# Mutating a nanobody against a DUF4326 domain-containing protein

The starting design is a nanobody (VHH) that sits against several helices and neighbouring loops of a DUF4326 domain-containing protein from Actinomycetes, using all three CDRs and part of its framework. Every structure here is predicted, and every binding outcome is computed from those structures rather than measured.

Target sequence: MPQRIQRKRTKGWRMPEGAIYVGRPTIFGNPFVIGAIADRRYFGIVQQIEVAGPAHAVELYRDWLTNPHSSFITGFARMHPTLIIDKLRGRDLACWCPLSSPCHADVLLEVANS

Starting nanobody: QVQLVESGGALVQPGGSLRLSCAASGFTISNYIARWYRQAPGKEREWVAGMILGWNIPSYEDSVKGRFTISRDDARNTVYLQMNSLKPEDTAVYYCNVLAYGNYWGQGTQVTVSS

In silico complex, binder last:
Amino acid sequence: MPQRIQRKRTKGWRMPEGAIYVGRPTIFGNPFVIGAIADRRYFGIVQQIEVAGPAHAVELYRDWLTNPHSSFITGFARMHPTLIIDKLRGRDLACWCPLSSPCHADVLLEVANS
Amino acid sequence: QVQLVESGGALVQPGGSLRLSCAASGFTISNYIARWYRQAPGKEREWVAGMILGWNIPSYEDSVKGRFTISRDDARNTVYLQMNSLKPEDTAVYYCNVLAYGNYWGQGTQVTVSS
Repeated sequence: MPQRIQRKRTKGWRMPEGAIYVGRPTIFGNPFVIGAIADRRYFGIVQQIEVAGPAHAVELYRDWLTNPHSSFITGFARMHPTLIIDKLRGRDLACWCPLSSPCHADVLLEVANS
Repeated sequence: QVQLVESGGALVQPGGSLRLSCAASGFTISNYIARWYRQAPGKEREWVAGMILGWNIPSYEDSVKGRFTISRDDARNTVYLQMNSLKPEDTAVYYCNVLAYGNYWGQGTQVTVSS
């Protein structure tokens, strides 16, 4: 089963063959930044939502990718799920996040291997 | 309070058809990922089909492509698996799975394909 991998800065660490880095600044990076404001258009009003932590950032990313009617204004083009499937299916995904922490790579694994 | 309930499993002859249903309650499925898994006796549970519900994008395991079709009915908050051209190796307990803010499973429904 494809897995999430923690990319590390330790000497000698190398990306496993076939794994893909999905953090910023790649197109797969999570635009919902912890401690920043995410804007959402709701009935003509821009609603401001503070991104409170890792789980919250991942929840917003999940909605943005899996809800075609998501109204978040991120400044980034939303990837169509077929792009995620085409590029990431069957691949281990690497990010800097500790494996004990929620990470947007979990959402990408879910979408790519649906 | 989230609940998934599978139904429609039955005994059928080879070449027959069945439609499985997965009715969800306690949340609305329309933007989540739904999957069907199956488990034969003494075997590991295996993925069969999935759908990114919000985008209506299905995926299938190779051995069921062209025979099985995943679909949904938002008005009934329900996911289906239409199974055609059934073979003895399709015999298993079939499980519905929904990936939402949690990972939810139904109880399973038995499908038996035998002469």

Numbering runs sequentially along each chain, without an antibody scheme. In CDR2, Trp55 hydrogen-bonds to the backbone of target Leu65 and nestles among target Thr66, Pro68, Arg78, His80 and Pro81. Binder Ile57 also touches Pro81, while Asn31 in CDR1 makes a backbone hydrogen bond with target Thr66 and rests against Asn67.

Toward the target's C-terminus, binder Ile33 covers Glu110, Val111 and Ser114. Binder Leu99 meets Glu110, and binder Ile52 and framework Trp47 lie against Ser114, with Trp47 also hydrogen-bonding to its backbone.

Each design below is made from, and compared with, the best one so far, called the working design.

## 1. N31D+W55I

N31D+W55I is predicted to bind much worse than the starting design, and the nanobody can no longer be placed reliably. Isoleucine has neither tryptophan's broad ring nor its NH donor for the backbone of target Leu65. That is a plausible cause, although the new negative charge near target Thr66 may contribute.

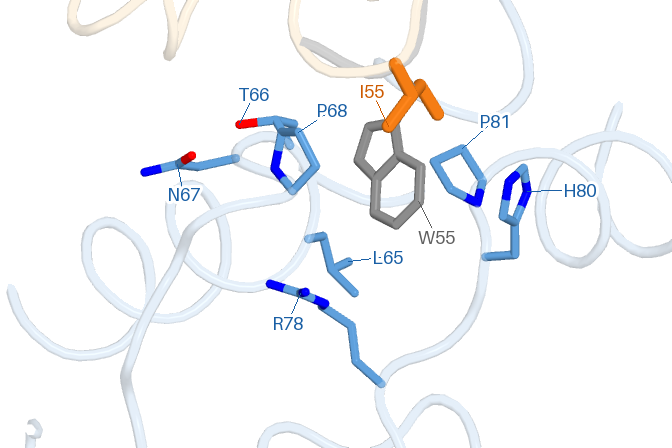
W55I, overlaid on the earlier pose, with the old side chain gray, the new one orange and target residues including Leu65, Pro68 and His80 blue. These views use one predicted model apiece and draw its polar contacts as dashes; the text counts only contacts that most of the models share.

## 2. G54V+L99K

With G54V+L99K, the design underperforms badly in silico and has no dependable pose. Binder Gly54 only grazes target Thr66 and Pro68, but a branched valine could strain the loop that presents Trp55. Lysine might seem a natural partner for target Glu110, yet it also puts a charge where leucine provides nonpolar packing.

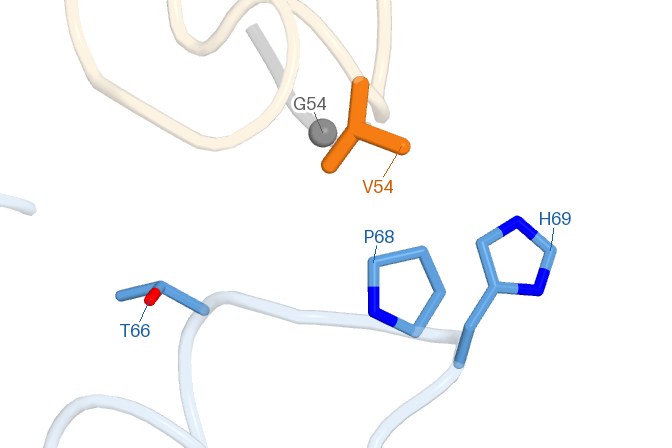
G54V beside target Thr66, Pro68 and His69.

## 3. R35Q+M51Y

R35Q+M51Y is predicted to impair binding severely, leaving the docking uncertain. The original contacts do not explain this: binder Arg35 only brushes target Asn113 and Ser114, and Met51 has no consistent partner. Losing a positive charge near target Glu110 could matter, as could forcing a tyrosine into the base of CDR2.

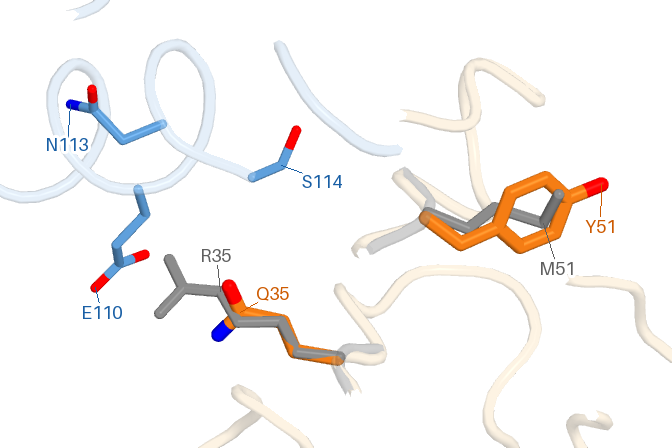
R35Q+M51Y, overlaid on the earlier pose, with target Glu110, Asn113 and Ser114.

## 4. I52L+W55L

The double leucine design, I52L+W55L, is predicted to bind far worse. No convincing complex emerges, even though both positions stay hydrophobic. Leucine at 52 shifts the branch point of a side chain that touches target Ser114, and leucine at 55 cannot reproduce the indole's flat surface or its hydrogen bond. Hydrophobicity alone seems insufficient.

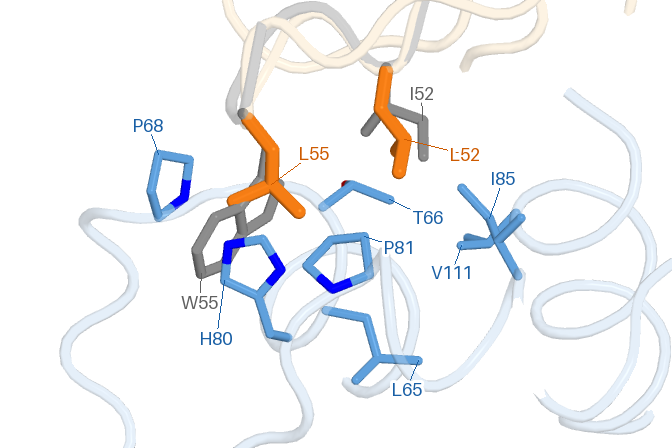
I52L+W55L, placed on the earlier pose, near target Leu65, Pro68, Pro81 and Val111.

## 5. G54Q+S59L

G54Q+S59L underperforms in silico by a wide margin, with no trustworthy placement. Both original residues make only glancing contact, Gly54 with target Thr66 and Pro68, and Ser59 with target Arg89 and Ser114. Leucine may be too bulky and greasy for the latter polar pair, while glutamine may restrict the CDR2 turn.

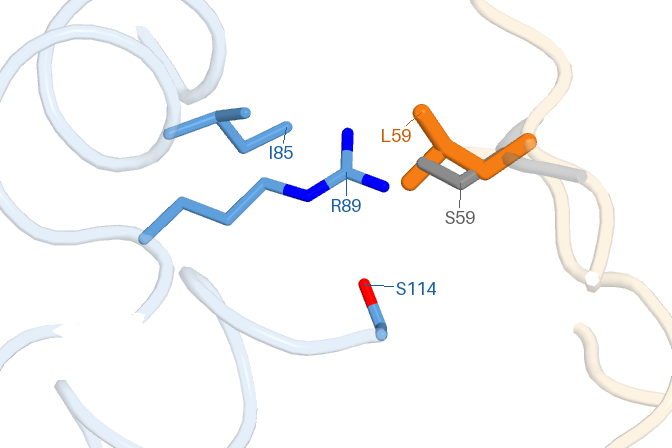
S59L with target Ile85, Arg89 and Ser114.

## 6. I52F+G54E

Combining I52F+G54E is predicted to impair binding sharply, and the pose becomes unreliable. Phenylalanine needs more room than the isoleucine lying against target Ser114. Glutamate adds both bulk and charge near target Thr66 and Pro68. Either could unsettle CDR2, and this pair cannot tell us which.

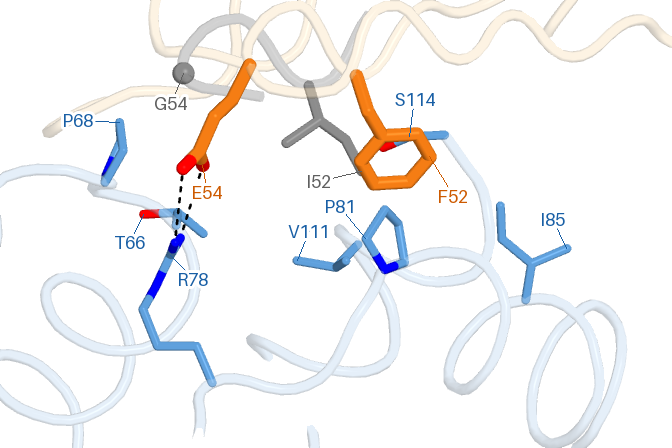
I52F+G54E among target Thr66, Pro68, Pro81, Val111 and Ser114.

## 7. G54D+S59A

G54D+S59A is predicted to bind much worse, without a well-defined complex. Alanine removes a hydroxyl near target Arg89, and aspartate adds a carboxylate beside binder Trp55. The light original contacts hardly account for so large a drop, so a change in loop shape or polarity is only a guess.

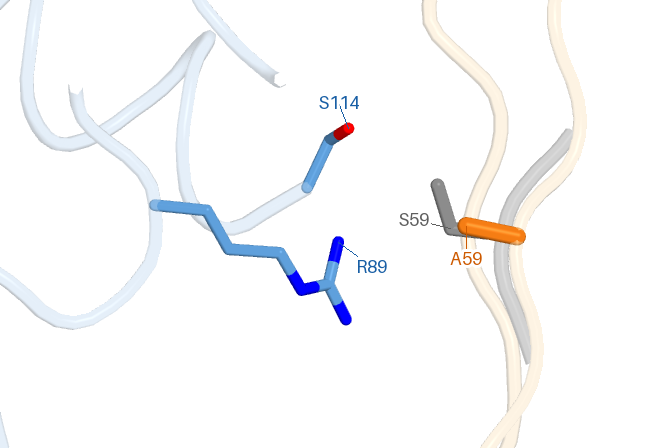
S59A, superimposed on the earlier pose, beside target Arg89 and Ser114.

## 8. I52Q+I57Y

In silico, I52Q+I57Y underperforms heavily and finds no clear seat on the target. The two isoleucines originally touch target Ser114 and Pro81, respectively. Glutamine brings an amide that needs hydrogen-bond partners, and tyrosine brings a large ring, so the pair probably disrupts compact packing on either side of the CDR2 tip.

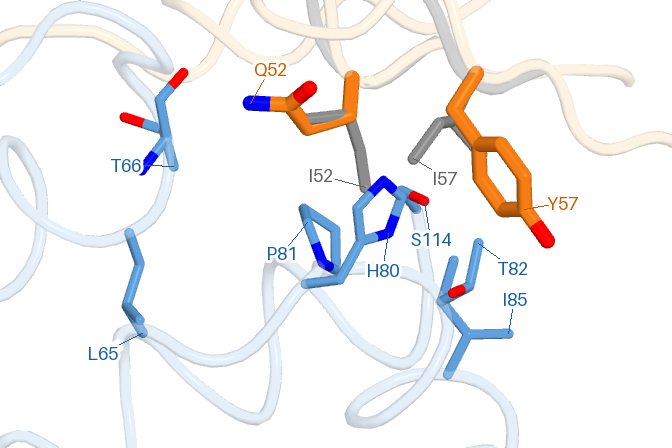
I52Q+I57Y, overlaid on the earlier pose, with target Pro81, Thr82, Ile85 and Ser114.

## 9. I33P+G54I

I33P+G54I is predicted to impair binding greatly, and its orientation is unresolved. Binder Ile33 spans target Glu110, Val111 and Ser114. Proline would shorten that reach and remove a backbone NH, possibly distorting the end of CDR1, while isoleucine at 54 limits the shapes open to CDR2.

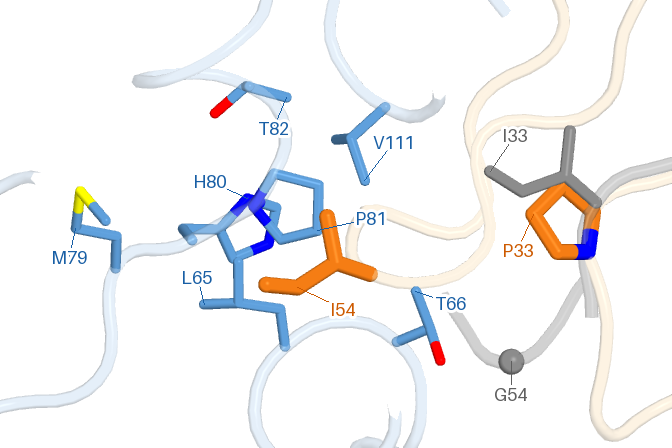
I33P+G54I, placed on the earlier pose, with target Leu65, Thr66, Pro81 and Val111.

## 10. G54I+W55V

The G54I+W55V design is predicted to bind far worse and yields no reliable complex. Two adjacent beta-branched residues now replace a flexible glycine and a large aromatic. Valine is probably too short to bridge target Pro68 and Pro81, and its side chain cannot hydrogen-bond to Leu65. The starting sequence remains the working design.

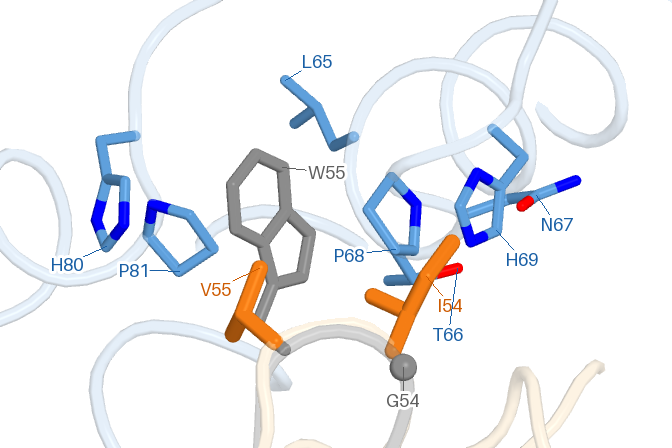
G54I+W55V, overlaid on the earlier pose, near target Leu65, Pro68, His80 and Pro81.

## 11. A100G+Y101G

A100G+Y101G is predicted to bind better. In CDR3, Ala100 only skims target Arg62, whereas Gly100 makes a backbone hydrogen bond with it. Position 101 has no persistent target contact as either tyrosine or glycine.

The added flexibility may let CDR3 turn its backbone toward the arginine, a good hydrogen-bond donor. Although the new bond is at 100, either glycine could enable it. Both mutations enter the working design.

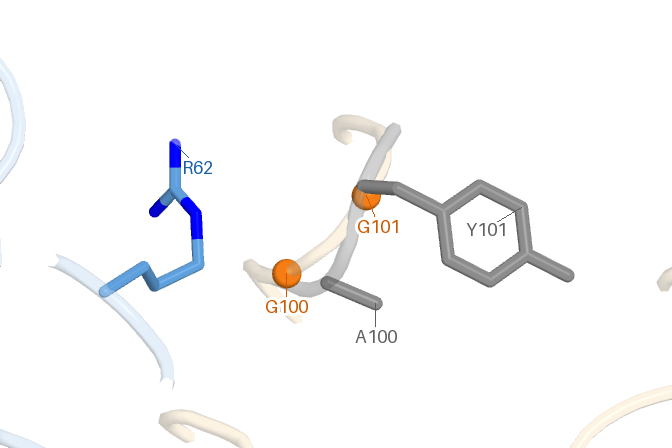
A100G+Y101G with target Arg62.

## 12. I33F+R35M

Against the new working design, I33F+R35M underperforms severely in silico, with no credible pose. Phenylalanine may crowd the spot where Ile33 meets target Glu110, Val111 and Ser114. Methionine keeps a long side chain at 35 but gives up the positive charge near that same glutamate.

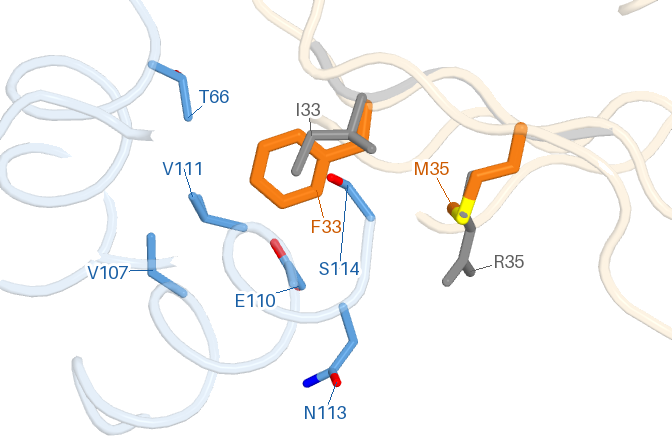
I33F+R35M, superimposed on the earlier pose, with target Val107, Glu110, Val111 and Ser114.

## 13. N31R+I52R

Introducing two arginines, N31R+I52R, is predicted to impair binding drastically, and the docking is indeterminate. Asn31 fits against target Thr66 and Asn67, where a much longer side chain could displace the backbone hydrogen bond. At 52, replacing the isoleucine beside target Ser114 risks burying a charge.

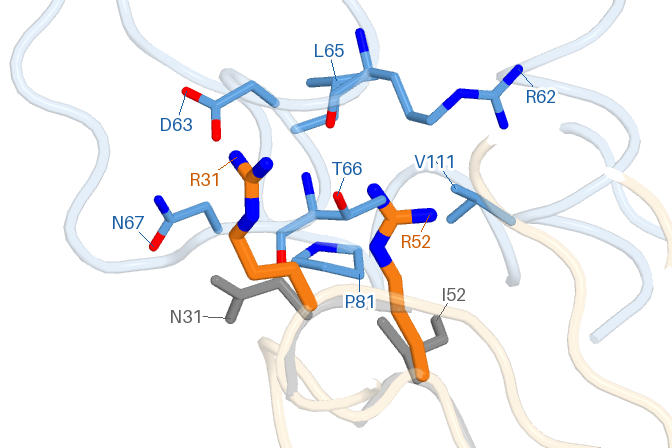
N31R+I52R, overlaid on the earlier pose, near target Arg62, Thr66, Asn67 and Pro81.

## 14. I52W+S59Y

I52W+S59Y is predicted to bind much worse and cannot be positioned with confidence. In the current working design, binder Ser59 hydrogen-bonds to target Arg89. Tyrosine retains a hydroxyl but carries it much farther out, and tryptophan greatly enlarges the residue touching target Ser114. The two rings may simply hold the surfaces apart.

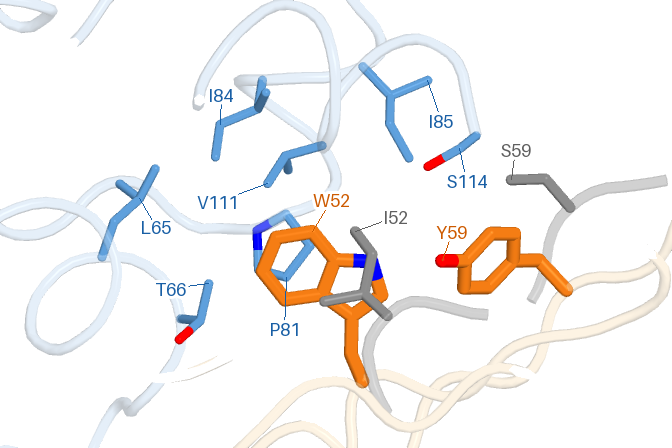
I52W+S59Y among target Pro81, Ile84, Ile85, Val111 and Ser114.

## 15. N31R+G54A

N31R+G54A underperforms in silico by a large margin, with no settled pose. Arginine again replaces the compact asparagine beside target Thr66 and Asn67. Alanine adds just a methyl group at 54, which can be costly in a tight turn, but the arginine alone could be responsible.

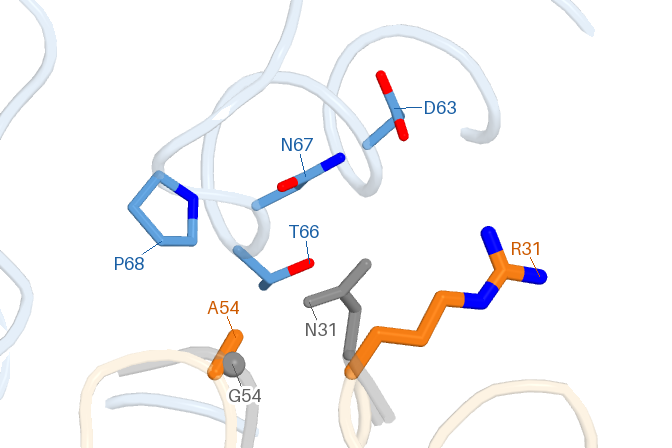
N31R+G54A beside target Asp63, Thr66, Asn67 and Pro68.

## 16. I57V+L99W

I57V+L99W is predicted to improve binding greatly. Where Leu99 rests only on target Glu110, Trp99 reaches Arg62, Val107 and Glu110. Its indole suits a surface made of a valine and the aliphatic stems of two charged residues. Meanwhile, Ile57 in the working design touches target Pro81 and Thr82, and the shorter valine keeps only Thr82.

Unmutated residues gain contacts too. Binder Tyr32 settles against target Arg62, and binder Arg35 forms a salt bridge with target Glu110 plus a hydrogen bond to its backbone. This suggests a closer overall fit, which could come from the larger ring, the trimmed side chain or both. Both mutations join the working design.

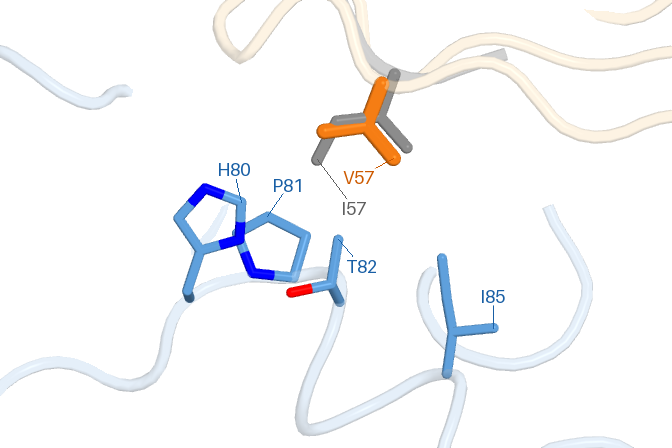
I57V with target His80, Pro81, Thr82 and Ile85.

## 17. G54Y+G100P

G54Y+G100P is predicted to bind far worse than the updated working design. Tyr54 does lie against target Asn67, Pro68 and His69, and binder Ile52 and Val57 pick up target Val111 and Pro81, respectively.

However, Pro100 merely touches target Arg62, without glycine's backbone hydrogen bond. Binder Tyr32 also leaves Arg62, and Asn31 loses both its bond to target Thr66 and its contact with Asn67. The extra packing around CDR2 apparently cannot repay the losses in CDR1 and CDR3.

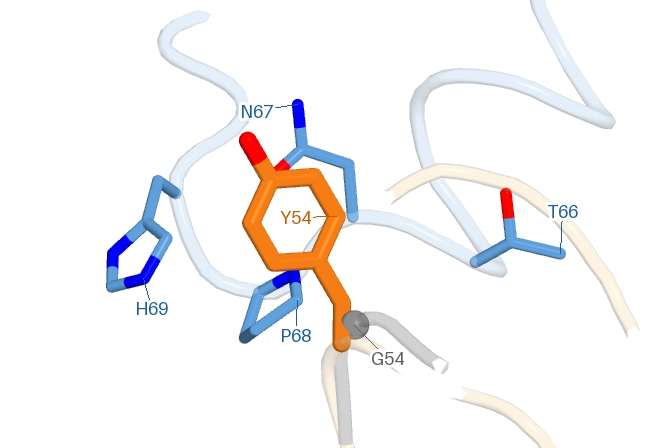
G54Y beside target Thr66, Asn67, Pro68 and His69.

## 18. R35N+G100I

R35N+G100I is predicted to impair binding severely, and no dependable arrangement remains. Asparagine is short and neutral, so it cannot keep Arg35's salt bridge to target Glu110. Isoleucine at 100 probably resists the backbone shape that lets glycine bond to target Arg62.

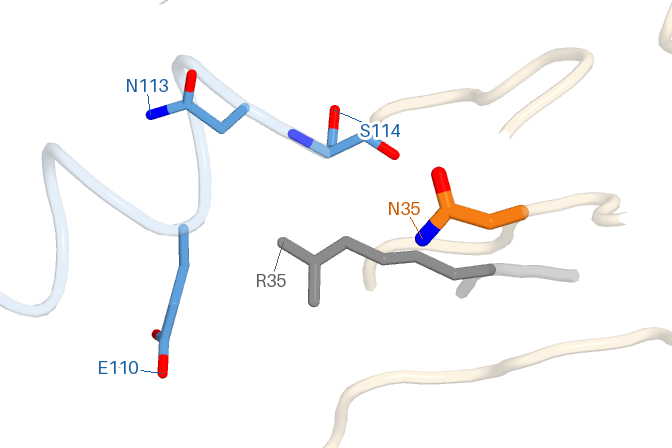
R35N with target Glu110, Asn113 and Ser114.

## 19. G54D+W55Y

G54D+W55Y strongly underperforms in silico, leaving the pose in doubt. Tyrosine is aromatic, but its ring is smaller and its donor sits differently, so it may miss the backbone of target Leu65. The accompanying aspartate could also distort the turn, so tyrosine's own effect is unknown. Neither mutation is kept.

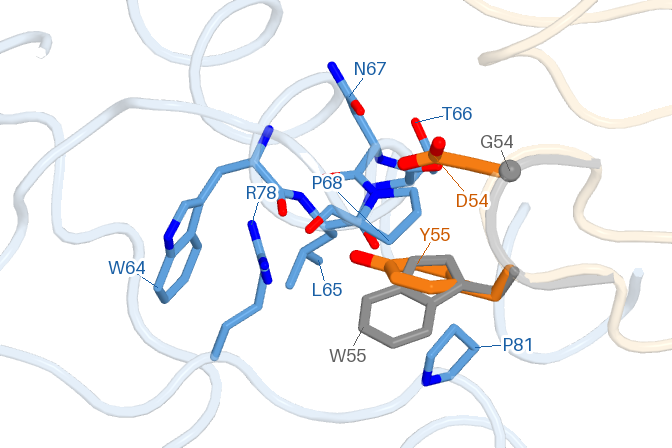
G54D+W55Y, overlaid on the earlier pose, near target Leu65, Thr66, Pro68, Arg78 and Pro81.

## The best design and what the predictions favor

The best overall is design 16, carrying I57V+L99W+A100G+Y101G. It is predicted to bind far better than the start, and its interface is modelled with confidence.

Final nanobody: QVQLVESGGALVQPGGSLRLSCAASGFTISNYIARWYRQAPGKEREWVAGMILGWNVPSYEDSVKGRFTISRDDARNTVYLQMNSLKPEDTAVYYCNVWGGGNYWGQGTQVTVSS

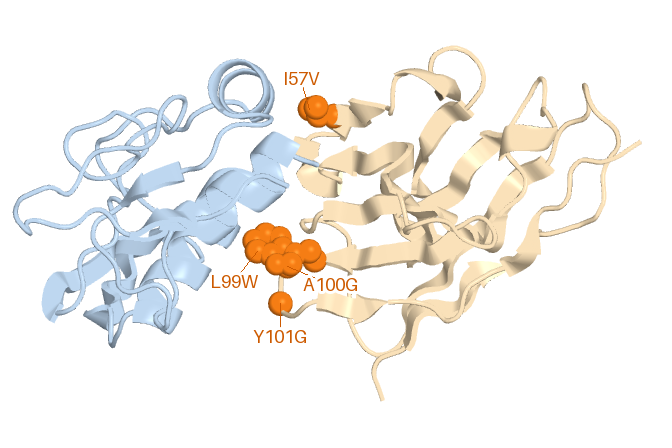
The whole final complex, with the target pale blue, the binder pale orange and side chains that differ from the start shown as orange spheres.

Because every mutation comes with a partner, preferences at single positions are inferences. Around target Arg62, Val107 and Glu110, the predictions favor a broad aromatic at binder position 99, a long positive side chain at 35 and a flexible glycine pair at 100 and 101. In the final model, binder Tyr32 leans on Arg62, and Asn31 makes backbone hydrogen bonds with both target Arg62 and Thr66.

Between target Leu65 and Pro81, they favor binder Trp55, which combines a wide ring with a hydrogen-bond donor, next to Gly54. Modest aliphatic side chains suit binder positions 33, 52 and 57, against target Val111, Pro81 and Thr82, respectively. The binder's small, polar Ser59 bonds to target Arg89, and its Trp47 holds target Ser114.

The predictions argue against adding a side chain at 54, shrinking Trp55, neutralizing Arg35 or stiffening position 100. They likewise disfavor designs with a charge at 31 or 99, a replacement for Ser59, or a change to the isoleucine shape at 33 or 52.